Biochemist: A lysine on a helix of our target, a putative restriction endonuclease domain-containing protein from Cyanobacteriota, sits among the starting antibody Fv's tryptophans and acidic side chains.

The target is: MGNTYTTGFPQHINMSFFLRLPWPEGEPHAYCSHESAEYLADLLGKRAAIRQAKPITLPNDSEPEPDIAIVQRLGREYREHHPYPENIFWLIEYANSSLEKDLERKSKIYAEAGILEYWVVNLKKLHLVVFREILDGEYATKLTLTAGTIQPLAFPDISIAVEQIINS

The starting Fv is: VH: EVKLEESGGGLVQPGGSMKLSCVASGFTSDEYQVNWVRQSPEKGLEWVAEIYKYGDSSVTYYAESVKGRFTISSDKSKRSVYLQMNNLRAEDTGIYFCSLEIGEFSYWGQGTLVTVSS VL: QAVVTQESALTTSPGETVTLTCRSSTGAVTTSNDANWVQEKPDHLFTGLIGGTDERNPGVPARFSGSLIGDKAALTITGAQTDDEAIYFCALWFSSDWVFGGGTKLTVL

A model of the two together, with the target as the first chain:
């Protein structure tokens, strides 16, 4: 948890120690979310802050905790408030459900809040769904990707390998 | 164990109002749906309204037959979902059930009777 | 508006396999319709059986299964039992609303 534990974790210590601990969302979800956050942090460097399972603040004062929030790097300002929609470049959520109605419901929440780009990794179907372009409180663009690259709207010069997000 | 309990039904005159409650317990998910479904001899089962919950956020849906008259809402602190029914009509008569859906799984209450009669 | 159609009644015997169907007036039933099957027993006792087309609720016996067959959603009871005698409803999701079928009365003789 602290930097000391991380720096003292040798590569040859297998993950069996951590496998004895309960996982809050199940092992594939937690593993994929963590691996994706590390990948994105490497790609974005200091251009963004990566928040994992931390609150954001929506206009209705609700505070959901998306799996990954890519936000403006505002340092100590986040001690005073959680990221607002205007601080958020995009959100990523990991889902085990195949129910399209649940995906549509959650996307409506984020579109109405003004989140410009929202990604859902479907762990059951192994694809990435990308929501963009808010019109009348809904996302007007929906892409479904299984391979290749995608550039987030906020960083058009950054190519993200879809398979790294899906399969991390 | 998931438990659902409806209340608030009774006799009301046409044009009147009534508020139904559904207390839901025995689950820990912060992402779920609650539906109101009514049953009558004339129409069988008829879906009425849904509230989808994700943490403190929600999305609501209504059957066309009740839009503008009914409002579904929730109070997380009381583990309750409500159906406010205004401008009631005779065709709203029936047994009203709340149904909780978590993922693919649904759970049903035992219903509360609403009778709209002049 | 969509109409969901089920057989009004079916009769089977203990040990037999019986399949109930659920048809949409708008076209083929797909996984996007999130087909749900619910059992009603006397005194308005409703039990969820299947959601998401084919996912069995916890505690529901393995003899109940959901599927898509041709253009319809289907509930199959493999090895019917006398206490399976009930009314079975399907519900389909259509983007912003649920529509229930009229229910199938299953008799087990």
């Amino acid at each position: 948890m602290g930097n000391t534990y991380t720096t003292g974790f040798p590569q040859h210590i297998n993950m069996s120690f951590f496998l004895r601990l309960p996982w809050p969302e199940g092992e594939p979800h937690a593993y994929c979310s963590h691996e994706s956050a590390e990948y994105l942090a490497d790609l974005l460097g200091k251009r963004a802050a990566i928040r994992q399972a931390k609150p954001i603040t929506l206009p209705n004062d609700s505070e959901p905790e998306p799996d990954i929030a890519i936000v403006q790097r505002l340092g100590r300002e986040y001690r005073e408030h959680h990221p607002y929609p205007e601080n958020i470049f995009w959100l990523i959520e990991y889902a085990n459900s195949s129910l399209e109605k649940d995906l549509e419901r959650k996307s409506k929440i984020y579109a109405e809040a003004g989140i410009l780009e929202y990604w859902v990794v479907n762990l059951k179907k192994l694809h990435l769904v990308v929501f963009r372009e808010i019109l009348d409180g809904e996302y007007a663009t929906k892409l479904t990707l299984t391979a290749g690259t995608i550039q987030p709207l906020a960083f058009p010069d950054i190519s993200i390998a879809v398979e790294q997000i899906i399969n991390s | 164990e998931v438990k659902l309990e409806e209340s608030g039904g009774g006799l009301v005159q046409p044009g009147g109002s009534m508020k139904l409650s559904c207390v839901a317990s025995g689950f820990t998910s912060d992402e779920y749906q609650v539906n109101w479904v009514r049953q009558s001899p004339e129409k069988g089962l008829e879906w009425v309204a849904e509230i989808y919950k994700y943490g403190d956020s929600s999305v609501t849906y209504y059957a066309e037959s009740v839009k503008g008259r009914f409002t579904i809402s929730s109070d997380k602190s009381k583990r309750s979902v409500y159906l406010q029914m205004n401008n009631l009509r005779a065709e709203d008569t029936g047994i009203y059930f709340c149904s909780l859906e978590i993922g693919e799984f649904s759970y049903w209450g035992q219903g509360t009777l609403v009778t709209v009669s002049s | 508006q969509a109409v969901v159609t089920q057989e009004s009644a079916l009769t089977t015997s203990p040990g037999e396999t019986v399949t109930l169907t659920c048809r949409s007036s708008t076209g083929a039933v797909t996984t996007s319709n999130d087909a749900n099957w619910v059992q009603e027993k006397p005194d308005h006792l409703f039990t969820g059986l299947i959601g998401g087309t084919d996912e069995r609720n916890p505690g529901v016996p393995a003899r109940f299964s959901g599927s898509l067959i041709g253009d319809k959603a289907a509930l199959t009871i493999t090895g019917a039992q006398t206490d399976d005698e009930a009314i079975y409803f399907c519900a389909l999701w259509f983007s912003s609303d649920w529509v229930f079928g009229g229910g199938t009365k299953l008799t087990v003789l």

How should I read what follows?

Structural biologist: Every structure and binding effect here is predicted by computation rather than measured at the bench. Numbering is sequential along each chain, not by an antibody scheme. Your lysine is target Lys101.

Biochemist: Round one puts valine in place of heavy-chain Tyr54 in CDR-H2. The tyrosine hydrogen-bonds to target Glu93 and Tyr110 and rests against Lys106, Ile109 and Tyr110. What happens?

Structural biologist: Predicted binding is essentially unchanged, so the start remains our reference, the design to beat. The pose shifts, valine keeps target Lys106 and Ile109, and light-chain Glu55 settles against target Lys124. The hydrogen bonds may be dispensable, or the shift may compensate.

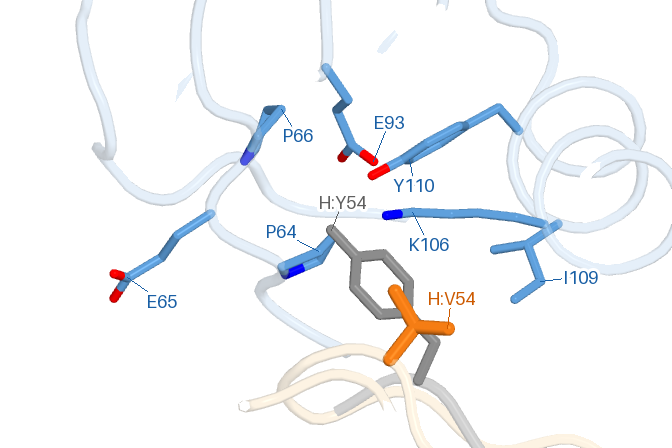
Valine (orange) in place of heavy-chain Tyr54 (gray), with target residues including Glu93, Lys106, Ile109 and Tyr110 in blue. Dashes in these pictures mark polar contacts in a single prediction; a bond that most other predictions lack is treated as absent in the text.

Biochemist: Round two has heavy-chain mutations: tryptophan in place of Gln33, leucine in place of Tyr54 and isoleucine in place of Glu104. The glutamine hydrogen-bonds to target Asp102, and the glutamate lies against target Leu99.

Structural biologist: Predicted binding is reduced, and no reliable pose emerges. Tryptophan might crowd its polar surroundings, but the mutations cannot be judged separately.

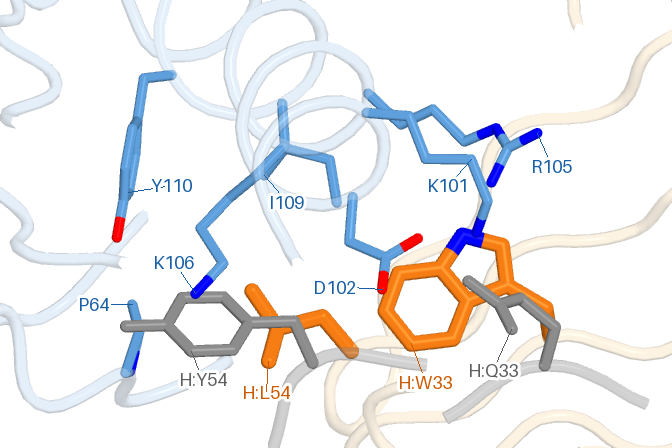
Leucine in place of heavy-chain Tyr54 and tryptophan in place of heavy-chain Gln33, with target Asp102, Lys106 and Ile109.

Biochemist: What about serine in place of both heavy-chain Gly103 in CDR-H3 and light-chain Gly52 in CDR-L2? Each glycine grazes target Leu99.

Structural biologist: That pair reduces predicted binding. The pose is uncertain, so crowding or lost backbone freedom is only a guess.

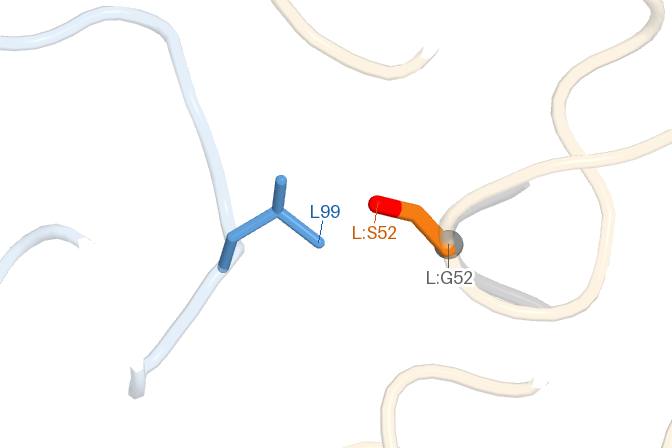
Serine in place of light-chain Gly52, overlaid on the reference pose, with target Leu99.

Biochemist: Round four pairs leucine in place of heavy-chain Tyr54 with asparagine in place of heavy-chain Asp30, a CDR-H1 residue without lasting target contact.

Structural biologist: Predicted binding is improved, and both mutations enter the reference. The pose shifts, with leucine against target Lys106 and Ile109 and asparagine making no steady contact. Leucine plausibly suits the greasy surface of isoleucine and the lysine stem, though either mutation could contribute.

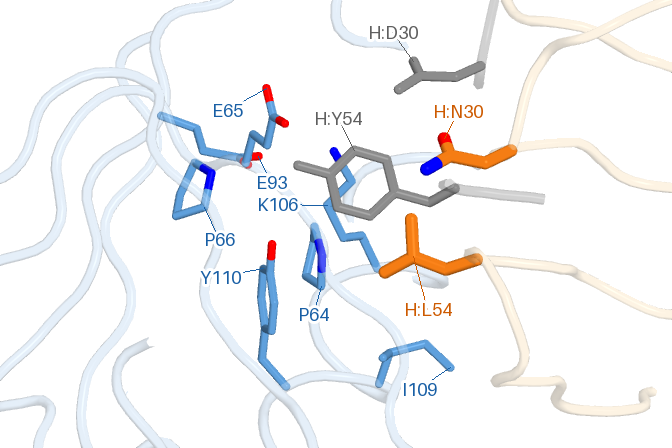
Leucine in place of heavy-chain Tyr54 and asparagine in place of heavy-chain Asp30, with target Lys106, Ile109 and Tyr110.

Biochemist: Next come glycine in place of heavy-chain Ser57, tyrosine in place of light-chain Gly52 and glutamine in place of light-chain Trp93. The serine hydrogen-bonds to target Asn60 and Ser62 and touches Ile109; the tryptophan covers target Glu100, Lys101 and Arg105.

Structural biologist: Predicted binding is sharply reduced, with no dependable pose. Removing the hydroxyl and indole probably sacrifices useful contacts, and the tyrosine may not fit.

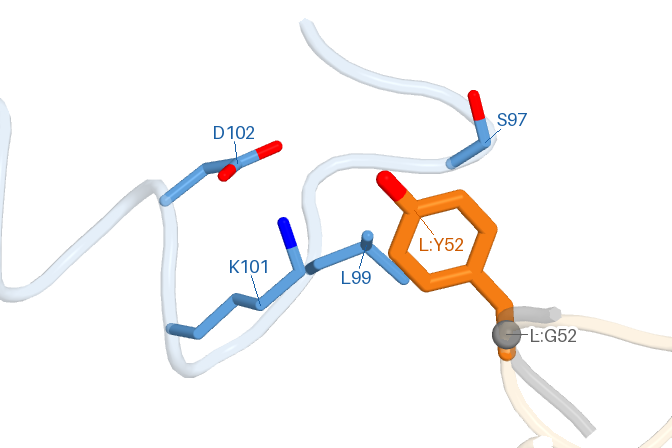
Tyrosine in place of light-chain Gly52, overlaid on the reference pose, with target Ser97, Leu99, Lys101 and Asp102.

Biochemist: And valine in place of light-chain Thr31, which brushes target Lys125 from CDR-L1?

Structural biologist: It reduces predicted binding and leaves the pose unresolved. So faint a contact doesn't explain the loss.

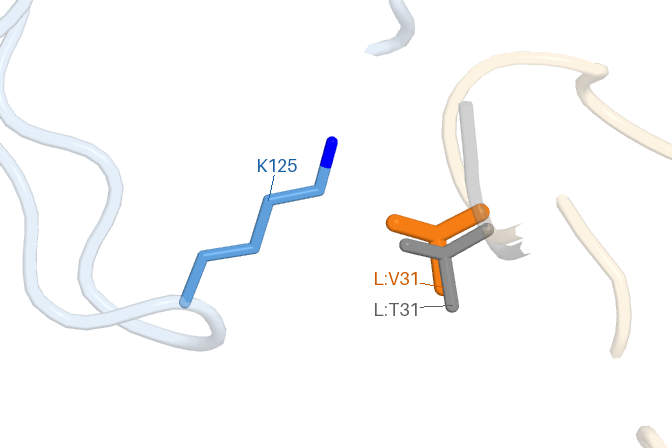
Valine in place of light-chain Thr31, overlaid on the reference pose, with target Lys125.

Biochemist: Round seven puts valine in place of heavy-chain Leu54, which leans on target Lys106 and Ile109.

Structural biologist: Here predicted binding is greatly reduced, without a trustworthy pose. Valine may be too short in this reference. Yet it matches tyrosine in round one, where heavy-chain Asp30 is present, so its effect may depend on context.

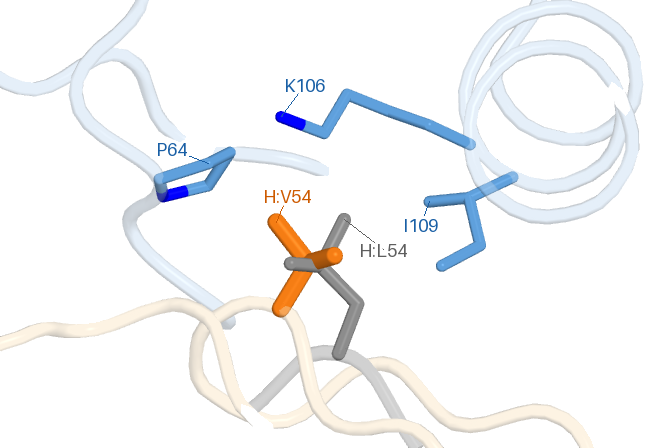
Valine in place of heavy-chain Leu54, with target Pro64, Lys106 and Ile109.

Biochemist: How does serine in place of heavy-chain Gln33 fare? In the reference, that CDR-H1 glutamine hydrogen-bonds to target Lys101 and Asp102.

Structural biologist: Predicted binding is greatly improved, making this the reference. Serine keeps only the bond to target Lys101, but its heavy-chain neighbours gain: Glu31 hydrogen-bonds to target Asn96, Glu50 forms a salt bridge with target Lys101, and Tyr52 meets target Asp102. The smaller side chain probably lets them settle closer.

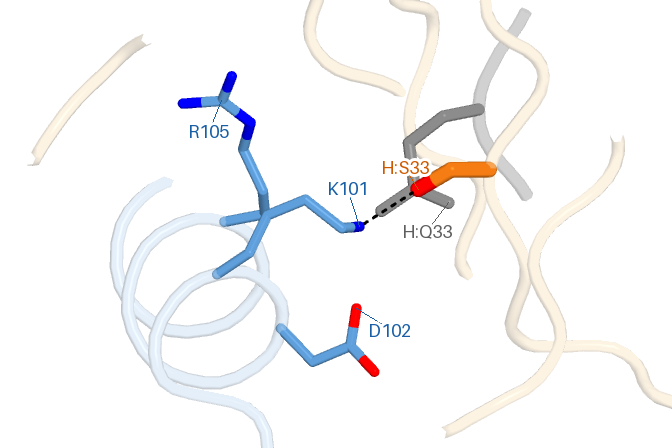
Serine in place of heavy-chain Gln33, with target Lys101, Asp102 and Arg105.

Biochemist: Round nine has tyrosine in place of light-chain Trp93, the CDR-L3 ring against target Glu100, Lys101 and Arg105.

Structural biologist: This improves predicted binding and joins the reference. Tyrosine lies against target Glu100, Lys101 and Glu104 and hydrogen-bonds to target Glu104 and Arg105, while heavy-chain Glu50 now presses on target Lys101. A ring tipped with a hydroxyl seems well suited to this charged helix.

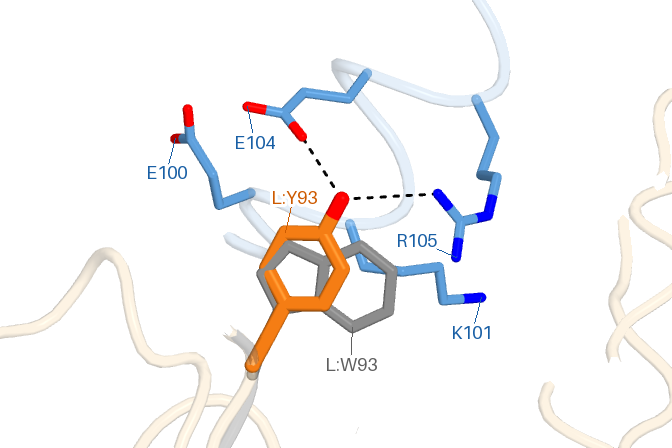
Tyrosine in place of light-chain Trp93, with target Glu100, Lys101, Glu104 and Arg105.

Biochemist: Now take leucine in place of heavy-chain Glu31, isoleucine in place of heavy-chain Leu54 and histidine in place of light-chain Ser95. The old residues respectively form a salt bridge with target Lys106, contact Lys106 and Ile109, and skim target Glu104.

Structural biologist: Together they strongly reduce predicted binding, and no clear pose remains. Losing the salt bridge is a plausible cause, as is isoleucine's different branching, but neither is isolated.

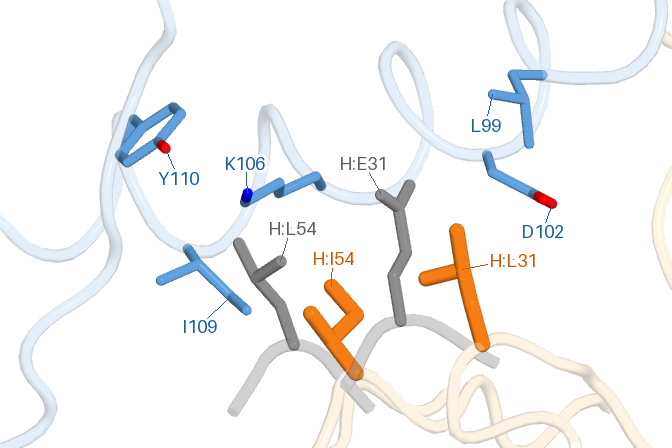
Isoleucine in place of heavy-chain Leu54 and leucine in place of heavy-chain Glu31, with target Asp102, Lys106 and Ile109.

Biochemist: Round eleven puts isoleucine in place of heavy-chain Ser58, which grazes target Ile109, and serine in place of heavy-chain Gly103, which grazes target Ser97, Leu99 and Asp102.

Structural biologist: Predicted binding is much reduced. Isoleucine finds no steady partner, and the new serine only brushes target Leu99 and Asp102. The pose shifts, adding hydrogen bonds from heavy-chain Tyr61 to target Arg105 and light-chain Ser32 to target Glu100. However, heavy-chain Ser33 and Glu50 let go of target Lys101, which probably costs more.

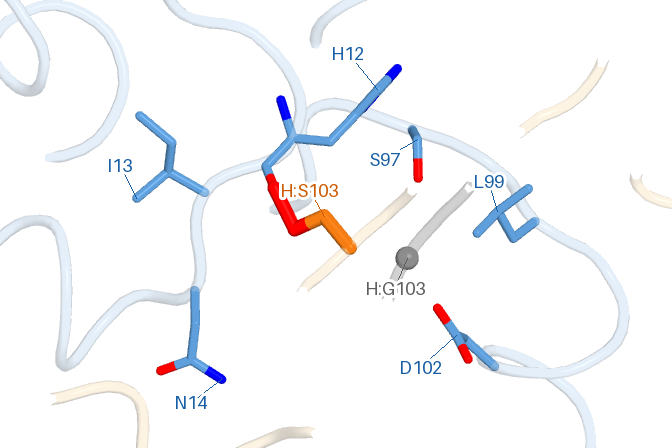
Serine in place of heavy-chain Gly103, with target Ser97, Leu99 and Asp102.

Biochemist: What of tyrosine in place of heavy-chain Phe27, with aspartate in place of both light-chain Thr31 and Trp98? The phenylalanine has no stable target contact, the threonine brushes target Lys125, and the CDR-L3 tryptophan rests on target Lys101.

Structural biologist: Predicted binding is improved, and the reference takes all three. Light-chain Asp98 forms a salt bridge with target Lys101, which loses its hydrogen bond to heavy-chain Ser33 and its bridge to heavy-chain Glu50. The other mutations add no contacts, so the new charge pair is a likely, though unproven, explanation.

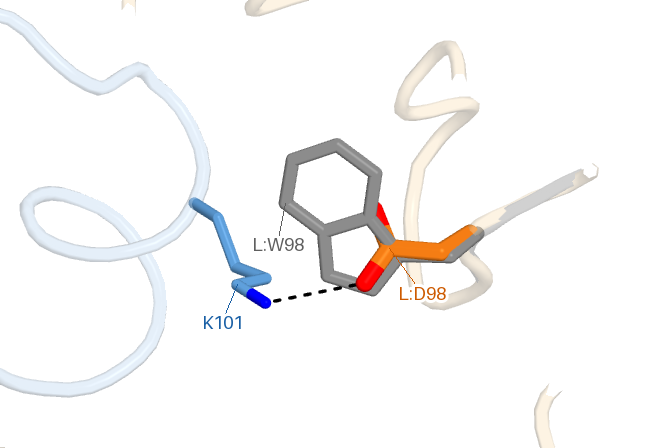
Aspartate in place of light-chain Trp98, with target Lys101.

Biochemist: Round thirteen has glycine in place of light-chain Ser32, which sits against target Glu100.

Structural biologist: The reference stays, as predicted binding is about the same. Glycine hardly reaches that glutamate, suggesting the contact matters little.

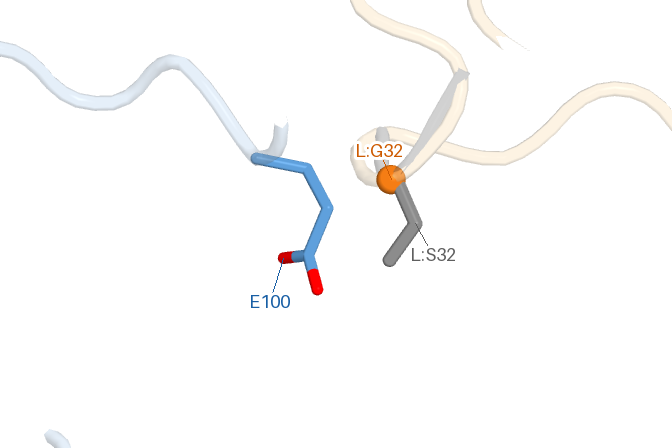
Glycine in place of light-chain Ser32, with target Glu100.

Biochemist: And aspartate in place of heavy-chain Gly103, with threonine in place of light-chain Asp54? The glycine skims target Ser97, Leu99 and Asp102; the CDR-L2 aspartate forms a salt bridge with target Lys124.

Structural biologist: Predicted binding is effectively unchanged, so neither is kept. The new aspartate meets target Asn96 and Ser97, and threonine makes no lasting contact. Heavy-chain Glu104 pairs with target Lys124, perhaps replacing the lost bridge.

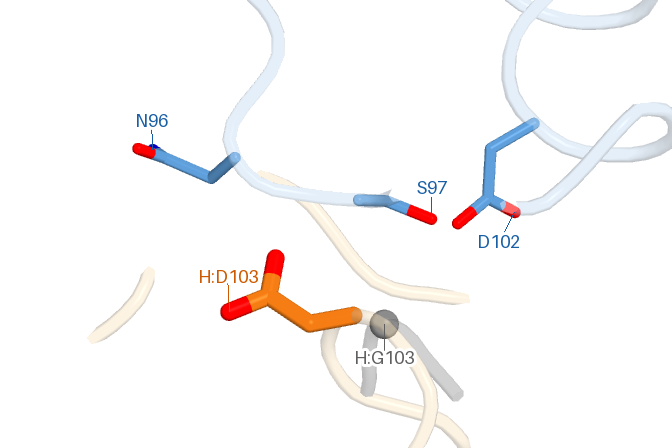
Aspartate in place of heavy-chain Gly103, with target Asn96, Ser97 and Asp102.

Biochemist: Which design is best overall?

Structural biologist: Round twelve's, with predicted binding greatly improved over the start. It carries heavy-chain Tyr27, Asn30, Ser33 and Leu54, and light-chain Asp31, Tyr93 and Asp98.

Its sequence is: VH: EVKLEESGGGLVQPGGSMKLSCVASGYTSNEYSVNWVRQSPEKGLEWVAEIYKLGDSSVTYYAESVKGRFTISSDKSKRSVYLQMNNLRAEDTGIYFCSLEIGEFSYWGQGTLVTVSS VL: QAVVTQESALTTSPGETVTLTCRSSTGAVTDSNDANWVQEKPDHLFTGLIGGTDERNPGVPARFSGSLIGDKAALTITGAQTDDEAIYFCALYFSSDDVFGGGTKLTVL

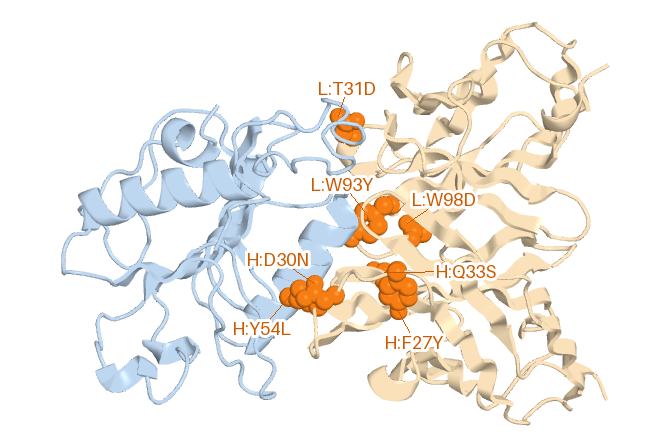
The whole final complex, target pale blue and antibody pale orange, with side chains that differ from the start as orange spheres.

Biochemist: So what does this target want?

Structural biologist: The predictions favor acidic partners for its basic residues: heavy-chain Glu101 and light-chain Asp98 for target Lys101, heavy-chain Glu50 for target Arg105, and heavy-chain Glu31 for target Lys106. Over target Lys106 and Ile109, they favor packing from heavy-chain Tyr52 and Leu54. The clearest individual gains come from a small serine at heavy-chain 33 and a hydrogen-bonding tyrosine at light-chain 93.

They disfavor valine in place of heavy-chain Leu54 or light-chain Thr31. More tentatively, since these occur only in combinations, they disfavor bulk at heavy-chain 33, losing the acid at heavy-chain 31 or the ring at light-chain 93, replacing light-chain Gly52, and serine at heavy-chain 103, although aspartate appears tolerated there.